Target, an amino acid-binding protein from Bacillales: MKLEILDSTFSVIKLSPTETVPSWATNCDVFSITRTDEELSIVCPSECLSTNGELKEVENDWKCIKVEGILDFGLTGILASLANPLAENKISIFAISTFNTDYLLVKNHSIEKAKSVLENAGHTFI

Starting nanobody, numbered sequentially along the chain: QVQLVESGGGLVQAEGSLRLSCLVSGDGFSNNEMGWYRQAPGKQREFVARIDSSGRPGYADSVRGRFTISKDNSKKTLYLQMGSLQPEDTAVYYCRLLSSKVYWGQGTQVTVSS

Here is the predicted structure of the unmutated complex.
Amino acid sequence: MKLEILDSTFSVIKLSPTETVPSWATNCDVFSITRTDEELSIVCPSECLSTNGELKEVENDWKCIKVEGILDFGLTGILASLANPLAENKISIFAISTFNTDYLLVKNHSIEKAKSVLENAGHTFI
Amino acid sequence: QVQLVESGGGLVQAEGSLRLSCLVSGDGFSNNEMGWYRQAPGKQREFVARIDSSGRPGYADSVRGRFTISKDNSKKTLYLQMGSLQPEDTAVYYCRLLSSKVYWGQGTQVTVSS
């Protein structure tokens, strides 16, 4: 696959499932928000965080790898072709799928190793 | 117990240069993303530059190539070198440290005259 490492750093934040989505979470070009009965999960560029309070549950220091292009819903194994090499090399991921494509978050300290692992698995970075 | 104190702002002519400093007291200078943000009158605070936990810099498009962010770990100081300044860069500049909280400095005024 052709892959791109996005410039931003990312934060993953857990809020109460009943909280209103904060305005800072959507004041950016890329974000992902998932609400369930158990949580309000927010992924956004770290530069978008402008909360004044303490974030009780936050994971900072992520980098995002985007799969370039628009993936057909009939395709199989795209996410696995990325996740399996990373898992074999003990690199944890946080995955986000959209209508067009997939995004993988890896911890900032692992991004260079993740790039090498994925290149060795036959992917290319733009 | 983290405090951020900016300095180095002032009045400068267009095309001029300034260097901002942010002294960090307390824990968290190492291993946390830091950055500079700015707020012009009547506008929302906006991202300017970051240096991530691995020391990699990143910039807003409006300042890329003109501004340079850096750190001095021995002085616990974050810097923003601003070159080729334009009147549009006029703002209060804030230092930020990102941990489980978002820490802000008090801000330092930068005014670029035409």

All structures and outcomes here are computed predictions, with no laboratory measurement behind them.

## Variant 1

Problem: The starting nanobody is the first template. What does S53G/L98E/S100D do to it?

Solution: Predicted affinity is far lower. In the template, binder S53 hydrogen-bonds to target D61 and N108, while in CDR3, L98 rests against target N60 and S100 pairs backbones with target L55. The variant cannot be placed reliably, so its contacts are unknown. Two new carboxylates may suit this acidic surface poorly.

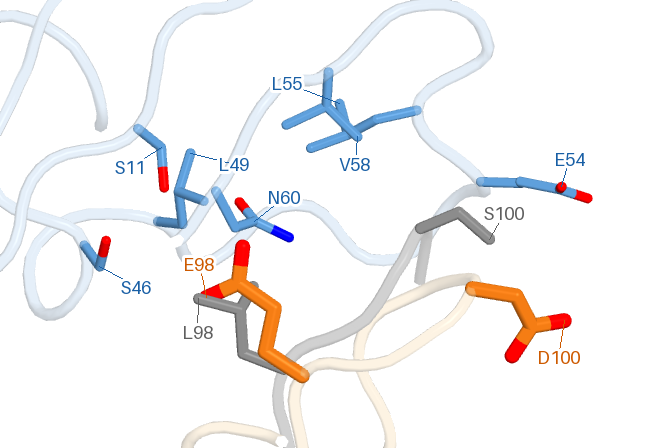
L98E/S100D overlaid on the template's pose near target E54, L55 and N60, with old side chains gray, new ones orange and target residues blue. Each close-up shows one of several predicted models, with close polar atoms joined by dashes; the text counts only contacts that most of the models share.

## Variant 2

Problem: How does the starting template respond to two glycines, S53G/S100G?

Solution: The variant is predicted to bind far worse. Binder G53 bonds to target D61 through its backbone but loses target N108, and G100 keeps the backbone bond to target L55. Elsewhere, binder Y37 loses its bond to target E47's backbone, and binder E33 nears the like-charged target D61. Glycine may also make both loops costlier to order.

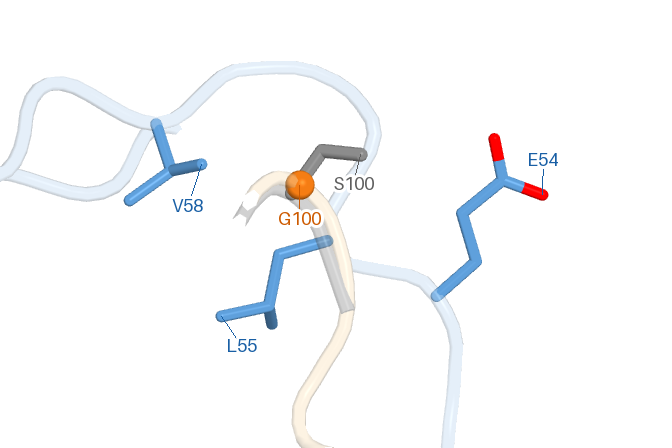
S100G beside target E54, L55 and V58.

## Variant 3

Problem: What follows from E33Y/V102E, in CDR1 and CDR3?

Solution: Predicted binding is greatly reduced. Binder Y33 trades a hydrogen bond to target T9 for packing against T9 and S46 and bonds to target E47. Binder E102 bonds to target T51 and N52, where valine only grazed the surface. However, binder R50 loses its salt bridge to target E47, which may outweigh these gains.

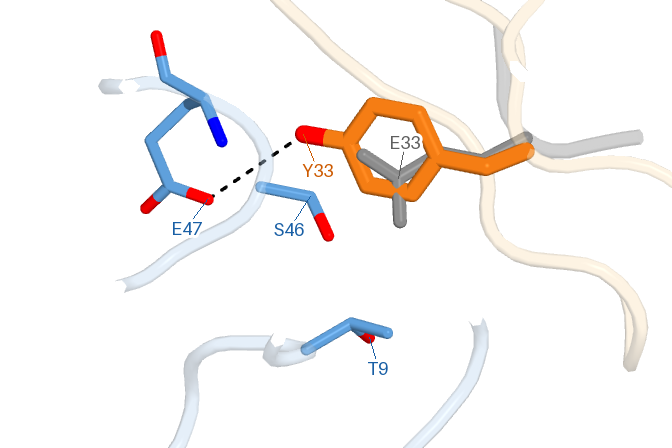
E33Y with target T9, S46 and E47.

## Variant 4

Problem: How does S54P/R96F/L98V compare with the template?

Solution: It is expected to reduce affinity sharply, and no dependable complex emerges. In the template, binder S54 bonds to target N108, R96 to the backbone of target S46 and L49, and L98 touches target N60. Proline and phenylalanine side chains cannot form those bonds, and valine has less reach. Any of these could contribute.

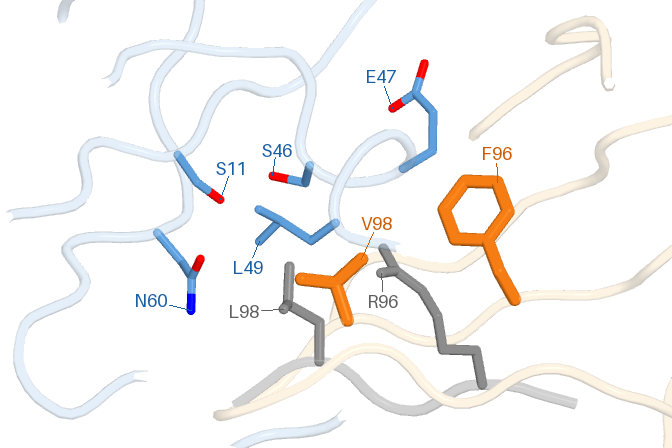
R96F/L98V near target S46, L49 and N60.

## Variant 5

Problem: D52E/V102L lengthens two side chains by one carbon each. What is the effect?

Solution: The pair is predicted to bind better and becomes the template. Binder D52 scarcely reached target T9 and N108, whereas E52 lies against target T9, forms a salt bridge with K63 and bonds to N108. Binder L102 turns a glancing contact into packing on target L49, S50 and T51. The extra reach seems to outweigh the costs: binder S53, S54 and R56 lose their bonds to target N108, and R56 approaches the positive target K63. Neither swap can be credited alone.

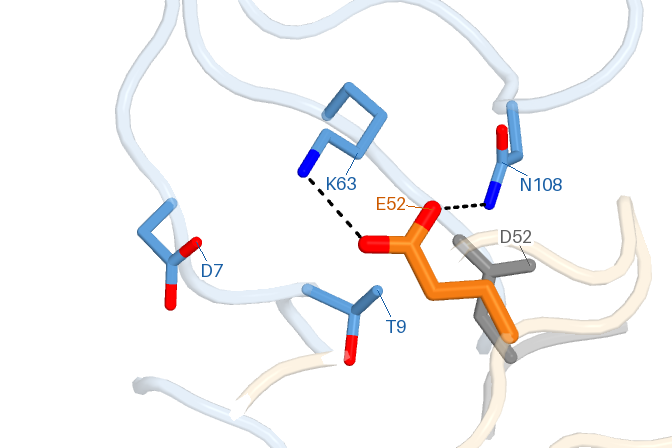
D52E among target T9, K63 and N108.

## Variant 6

Problem: With E52 and L102 in place, what does S53D/Y59F/R96M do?

Solution: Predicted affinity falls steeply, leaving no trustworthy pose. Binder D53 would put an acid beside its former partner, target D61, and M96 cannot reproduce arginine's bonds to the target backbone. Both are plausible causes, while binder Y59 only brushes target D7 in the template.

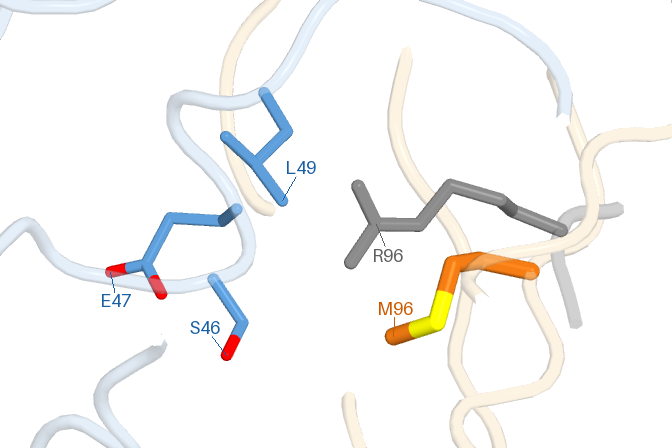
R96M beside target S46, E47 and L49.

## Variant 7

Problem: What happens with G58L/R96Y?

Solution: It is predicted to diminish binding greatly, and its placement is uncertain. Leucine adds bulk where binder G58 just meets target D7. Tyrosine can donate a hydrogen bond, but probably cannot span the backbone of target S46 and L49 as arginine's several donors do.

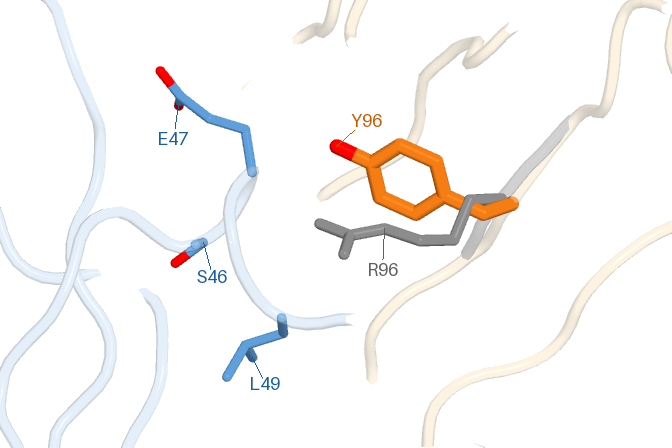
R96Y superimposed on the template's pose near target S46, E47 and L49.

## Variant 8

Problem: S99L/L102F puts larger hydrophobic groups in CDR3. How does it fare?

Solution: Predicted binding is much weaker. Binder L99 retains the backbone bond to target N60, while F102 keeps target L49 but exchanges S50 and T51 for L55. Binder S100 loses its backbone pairing with target L55, and binder E33 nears target D61. The added bulk may unseat the loop.

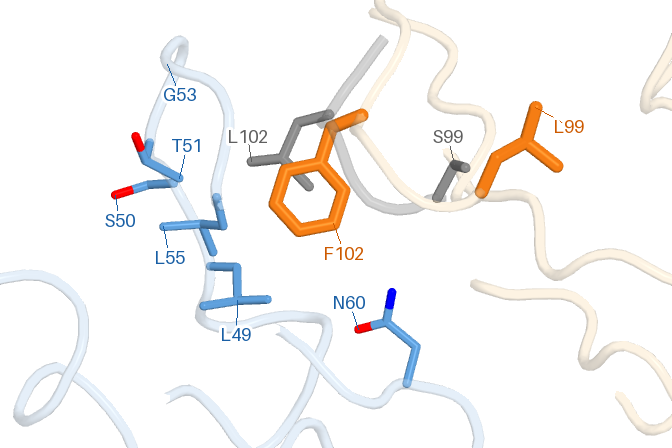
S99L/L102F with target L49, S50, T51, L55 and N60.

## Variant 9

Problem: What is the result of R50K/G58A, which preserves charge in CDR2?

Solution: The variant is predicted to bind far worse. Binder R50 forms salt bridges with target D7 and E47, bonds to D7's backbone and contacts target S8. K50 keeps the E47 bridge and bonds to target S46, but neither it nor binder A58 holds D7. The pose shifts, and binder E33 loses target T9. Charge alone may not replace arginine's forked tip, though the alanine could also matter.

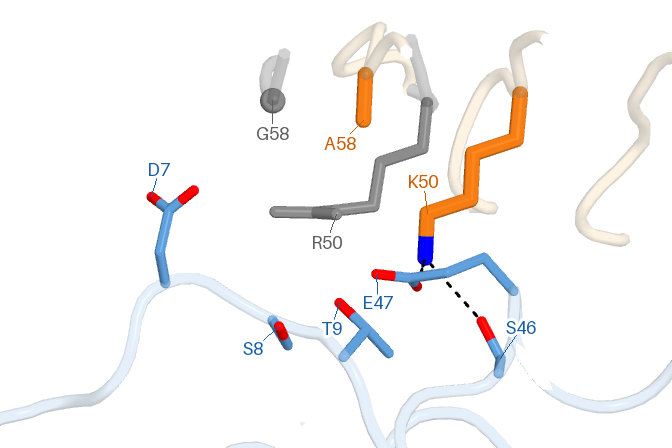
R50K/G58A near target D7, S8, S46 and E47.

## Variant 10

Problem: How does R50N/S100L affect the template?

Solution: Predicted affinity is far lower, with no reliable arrangement of the complex. Short, neutral asparagine cannot form the salt bridges to target D7 and E47, a likely cost. Binder L100 could in principle keep the backbone bond to target L55, so its share is unclear.

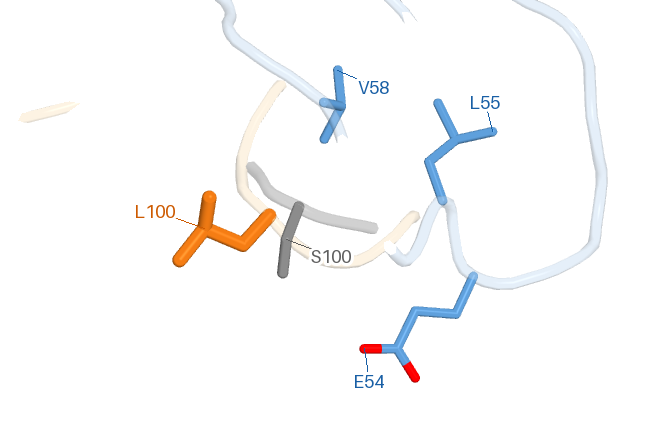
S100L overlaid on the template's pose beside target E54, L55 and V58.

## Variant 11

Problem: What do the CDR2 swaps S53N/P57L produce?

Solution: Predicted binding is improved, and both swaps join the template. Binder N53 keeps serine's hydrogen bond to target D61 and adds packing against it, while binder S54 regains target N108. Position 57 has no lasting target contact before or after, so any effect there is probably through loop shape. The gain comes despite binder R96 losing target L49, L102 losing target T51, and binder E33 and R50 nearing like charges.

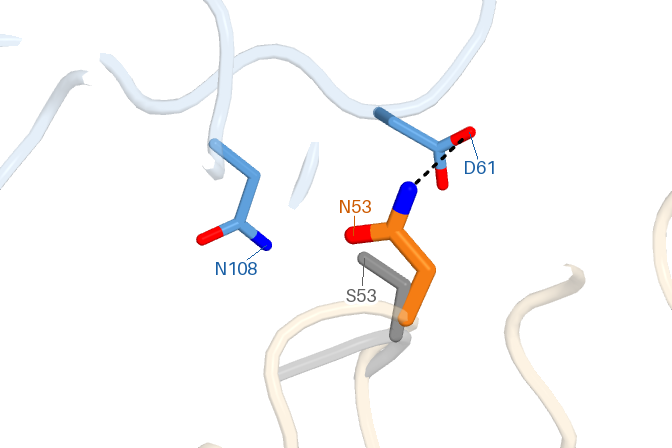
S53N with target D61 and N108.

## Variant 12

Problem: On this template, what does G58R/Y59L do?

Solution: It is expected to reduce affinity greatly. Both original binder residues only skim target D7, and the variant has no credible pose. Arginine might have paired with that aspartate, but the backbone may need glycine at 58. The contacts do not settle the cause.

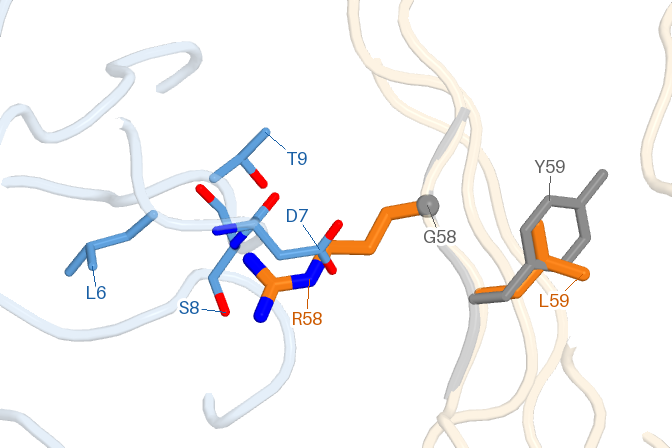
G58R/Y59L laid over the template's pose near target D7, S8 and T9.

## Variant 13

Problem: M34L/Y59N/K101I changes all three CDRs. What is the outcome?

Solution: Predicted affinity is higher, making this the template. Binder K101 hardly touched target G53 and E54, whereas I101 packs against E54, and neighboring binder L102 recovers target T51. Binder position 34 stays off the interface, and 59 still only grazes target D7. A snugger CDR3 is a plausible explanation, but no swap is tested alone.

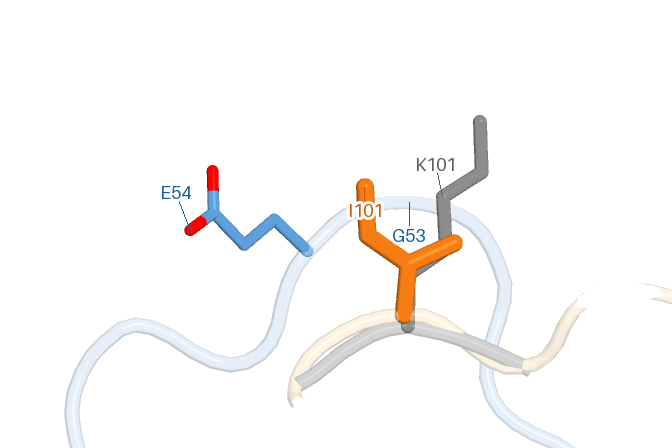
K101I beside target G53 and E54.

## Variant 14

Problem: How does the updated template take S54N/L98F?

Solution: The variant is predicted to bind much worse. Binder N54 preserves the bond to target N108, but F98 packs against target S46 instead of N60. Binder R96 switches from target S46 to L49, and binder S100 loses its bonds to target E54 and L55. The ring may be pushing CDR3 out of register.

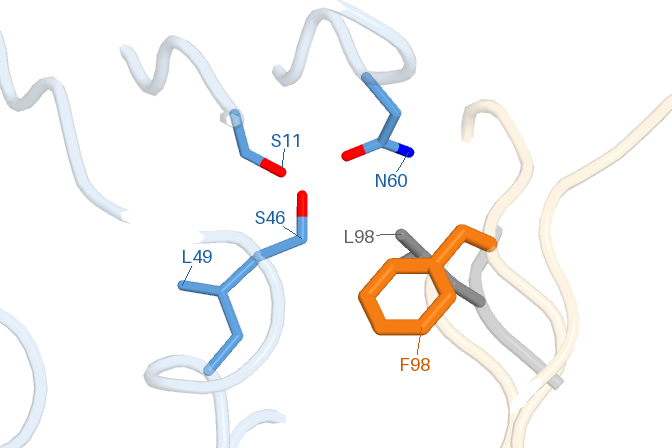
L98F among target S46, L49 and N60.

## Variant 15

Problem: What comes of R56N/L102Y?

Solution: Predicted binding is strongly reduced. Binder R56, though near target K63, forms a salt bridge with target E112, while N56 makes no stable contact. Binder Y102 keeps target L49 and T51, drops S50 and adds L55 and N60. Binder S54 and S100 lose bonds to target N108 and E54, respectively. The lost bridge, the ring's bulk or both may be responsible.

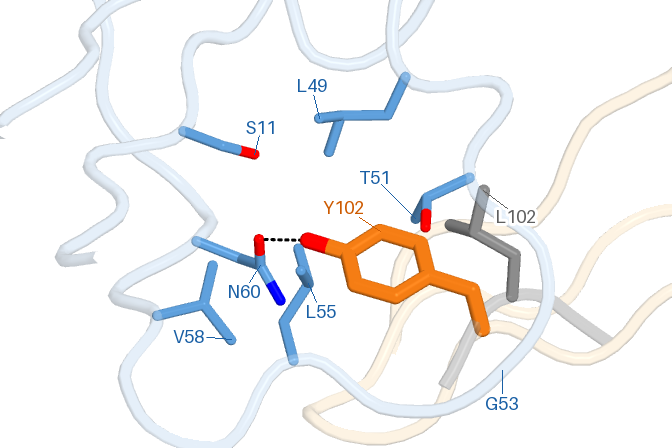
L102Y with target L49, T51, L55 and N60.

## Variant 16

Problem: What is the effect of S99N/S100W in CDR3?

Solution: It is predicted to diminish binding severely, and the complex is too uncertain to read. In the template, these serines bond through their backbones to target N60 and L55, and binder S100 also bonds to target E54. Such a close approach may leave little room for tryptophan.

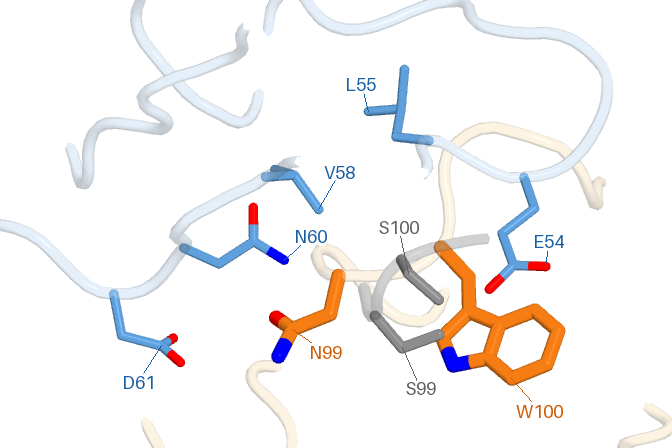
S99N/S100W superimposed on the template's pose near target E54, L55 and N60.

## Variant 17

Problem: How does R50Y/I101T compare?

Solution: Predicted affinity is much lower, without a dependable pose. Tyrosine lacks the charge that links binder R50 to target D7 and E47, and threonine offers less nonpolar surface to target E54. Either loss could contribute.

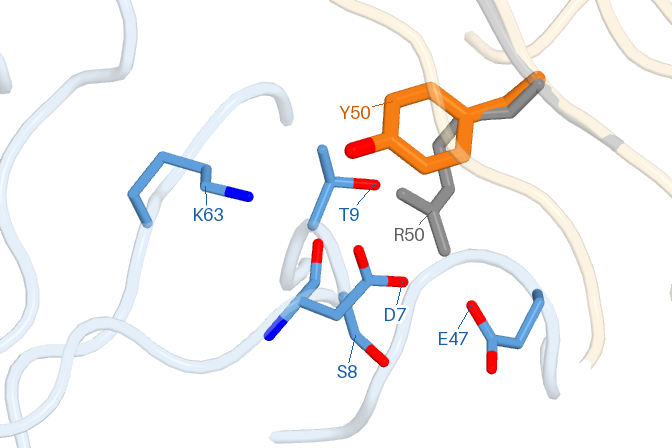
R50Y overlaid on the template's pose near target D7, S8 and E47.

## Variant 18

Problem: What happens when N53S/R56S places two serines in CDR2?

Solution: The variant is predicted to bind worse, so the template stands. Binder S53 retains the hydrogen bond to target D61 but not the packing. Binder S56 escapes the like charge of target K63 but gives up the bridge to target E112. That relief apparently does not repay the losses.

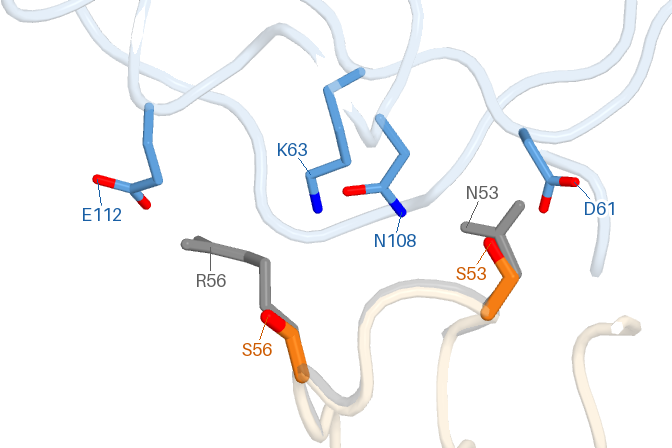
N53S/R56S with target D61, K63 and E112.

## What the target wants

The best design is variant 13, which carries M34L/D52E/S53N/P57L/Y59N/K101I/V102L. It has a confidently modelled interface and is predicted to bind far better than the starting nanobody.

Final sequence: QVQLVESGGGLVQAEGSLRLSCLVSGDGFSNNELGWYRQAPGKQREFVARIENSGRLGNADSVRGRFTISKDNSKKTLYLQMGSLQPEDTAVYYCRLLSSILYWGQGTQVTVSS

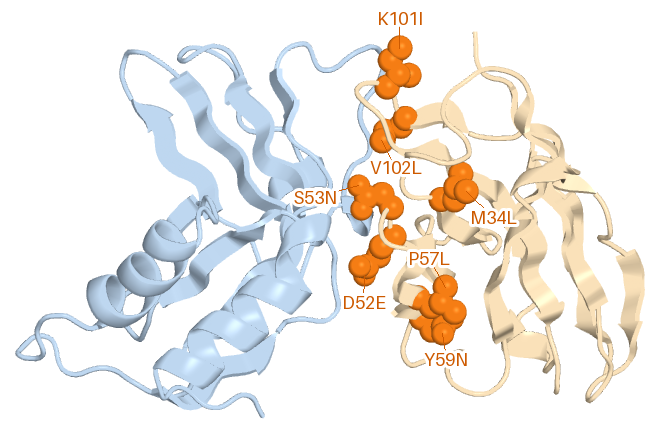
The final complex, with the target pale blue, the binder pale orange and side chains that differ from the start as orange spheres.

Because every variant combines swaps, preferences at single positions are inferences. In CDR2, the predictions favor polar side chains long enough to reach their partners: R50 for target D7 and E47, E52 for target K63 and N108, N53 for target D61, and R56 for target E112. Binder S54 adds a bond to target N108, E33 holds target T9, and framework Y37 and F47 lie against target E47.

In CDR3, they favor R96 as a donor to the target backbone, and serines at 99 and 100, where the main chain bonds to target N60 and L55. Medium aliphatic side chains supply the packing: L98 on target N60, I101 on target E54, and L102 on target L49 to T51.

The predictions disfavor variants that replace binder R50, R56, G58, R96 or S100, put glycine or aspartate at 53, or bring acidic or aromatic side chains into CDR3. New contacts appear most useful when they leave R50's two salt bridges and CDR3's backbone pairing with target L55 intact.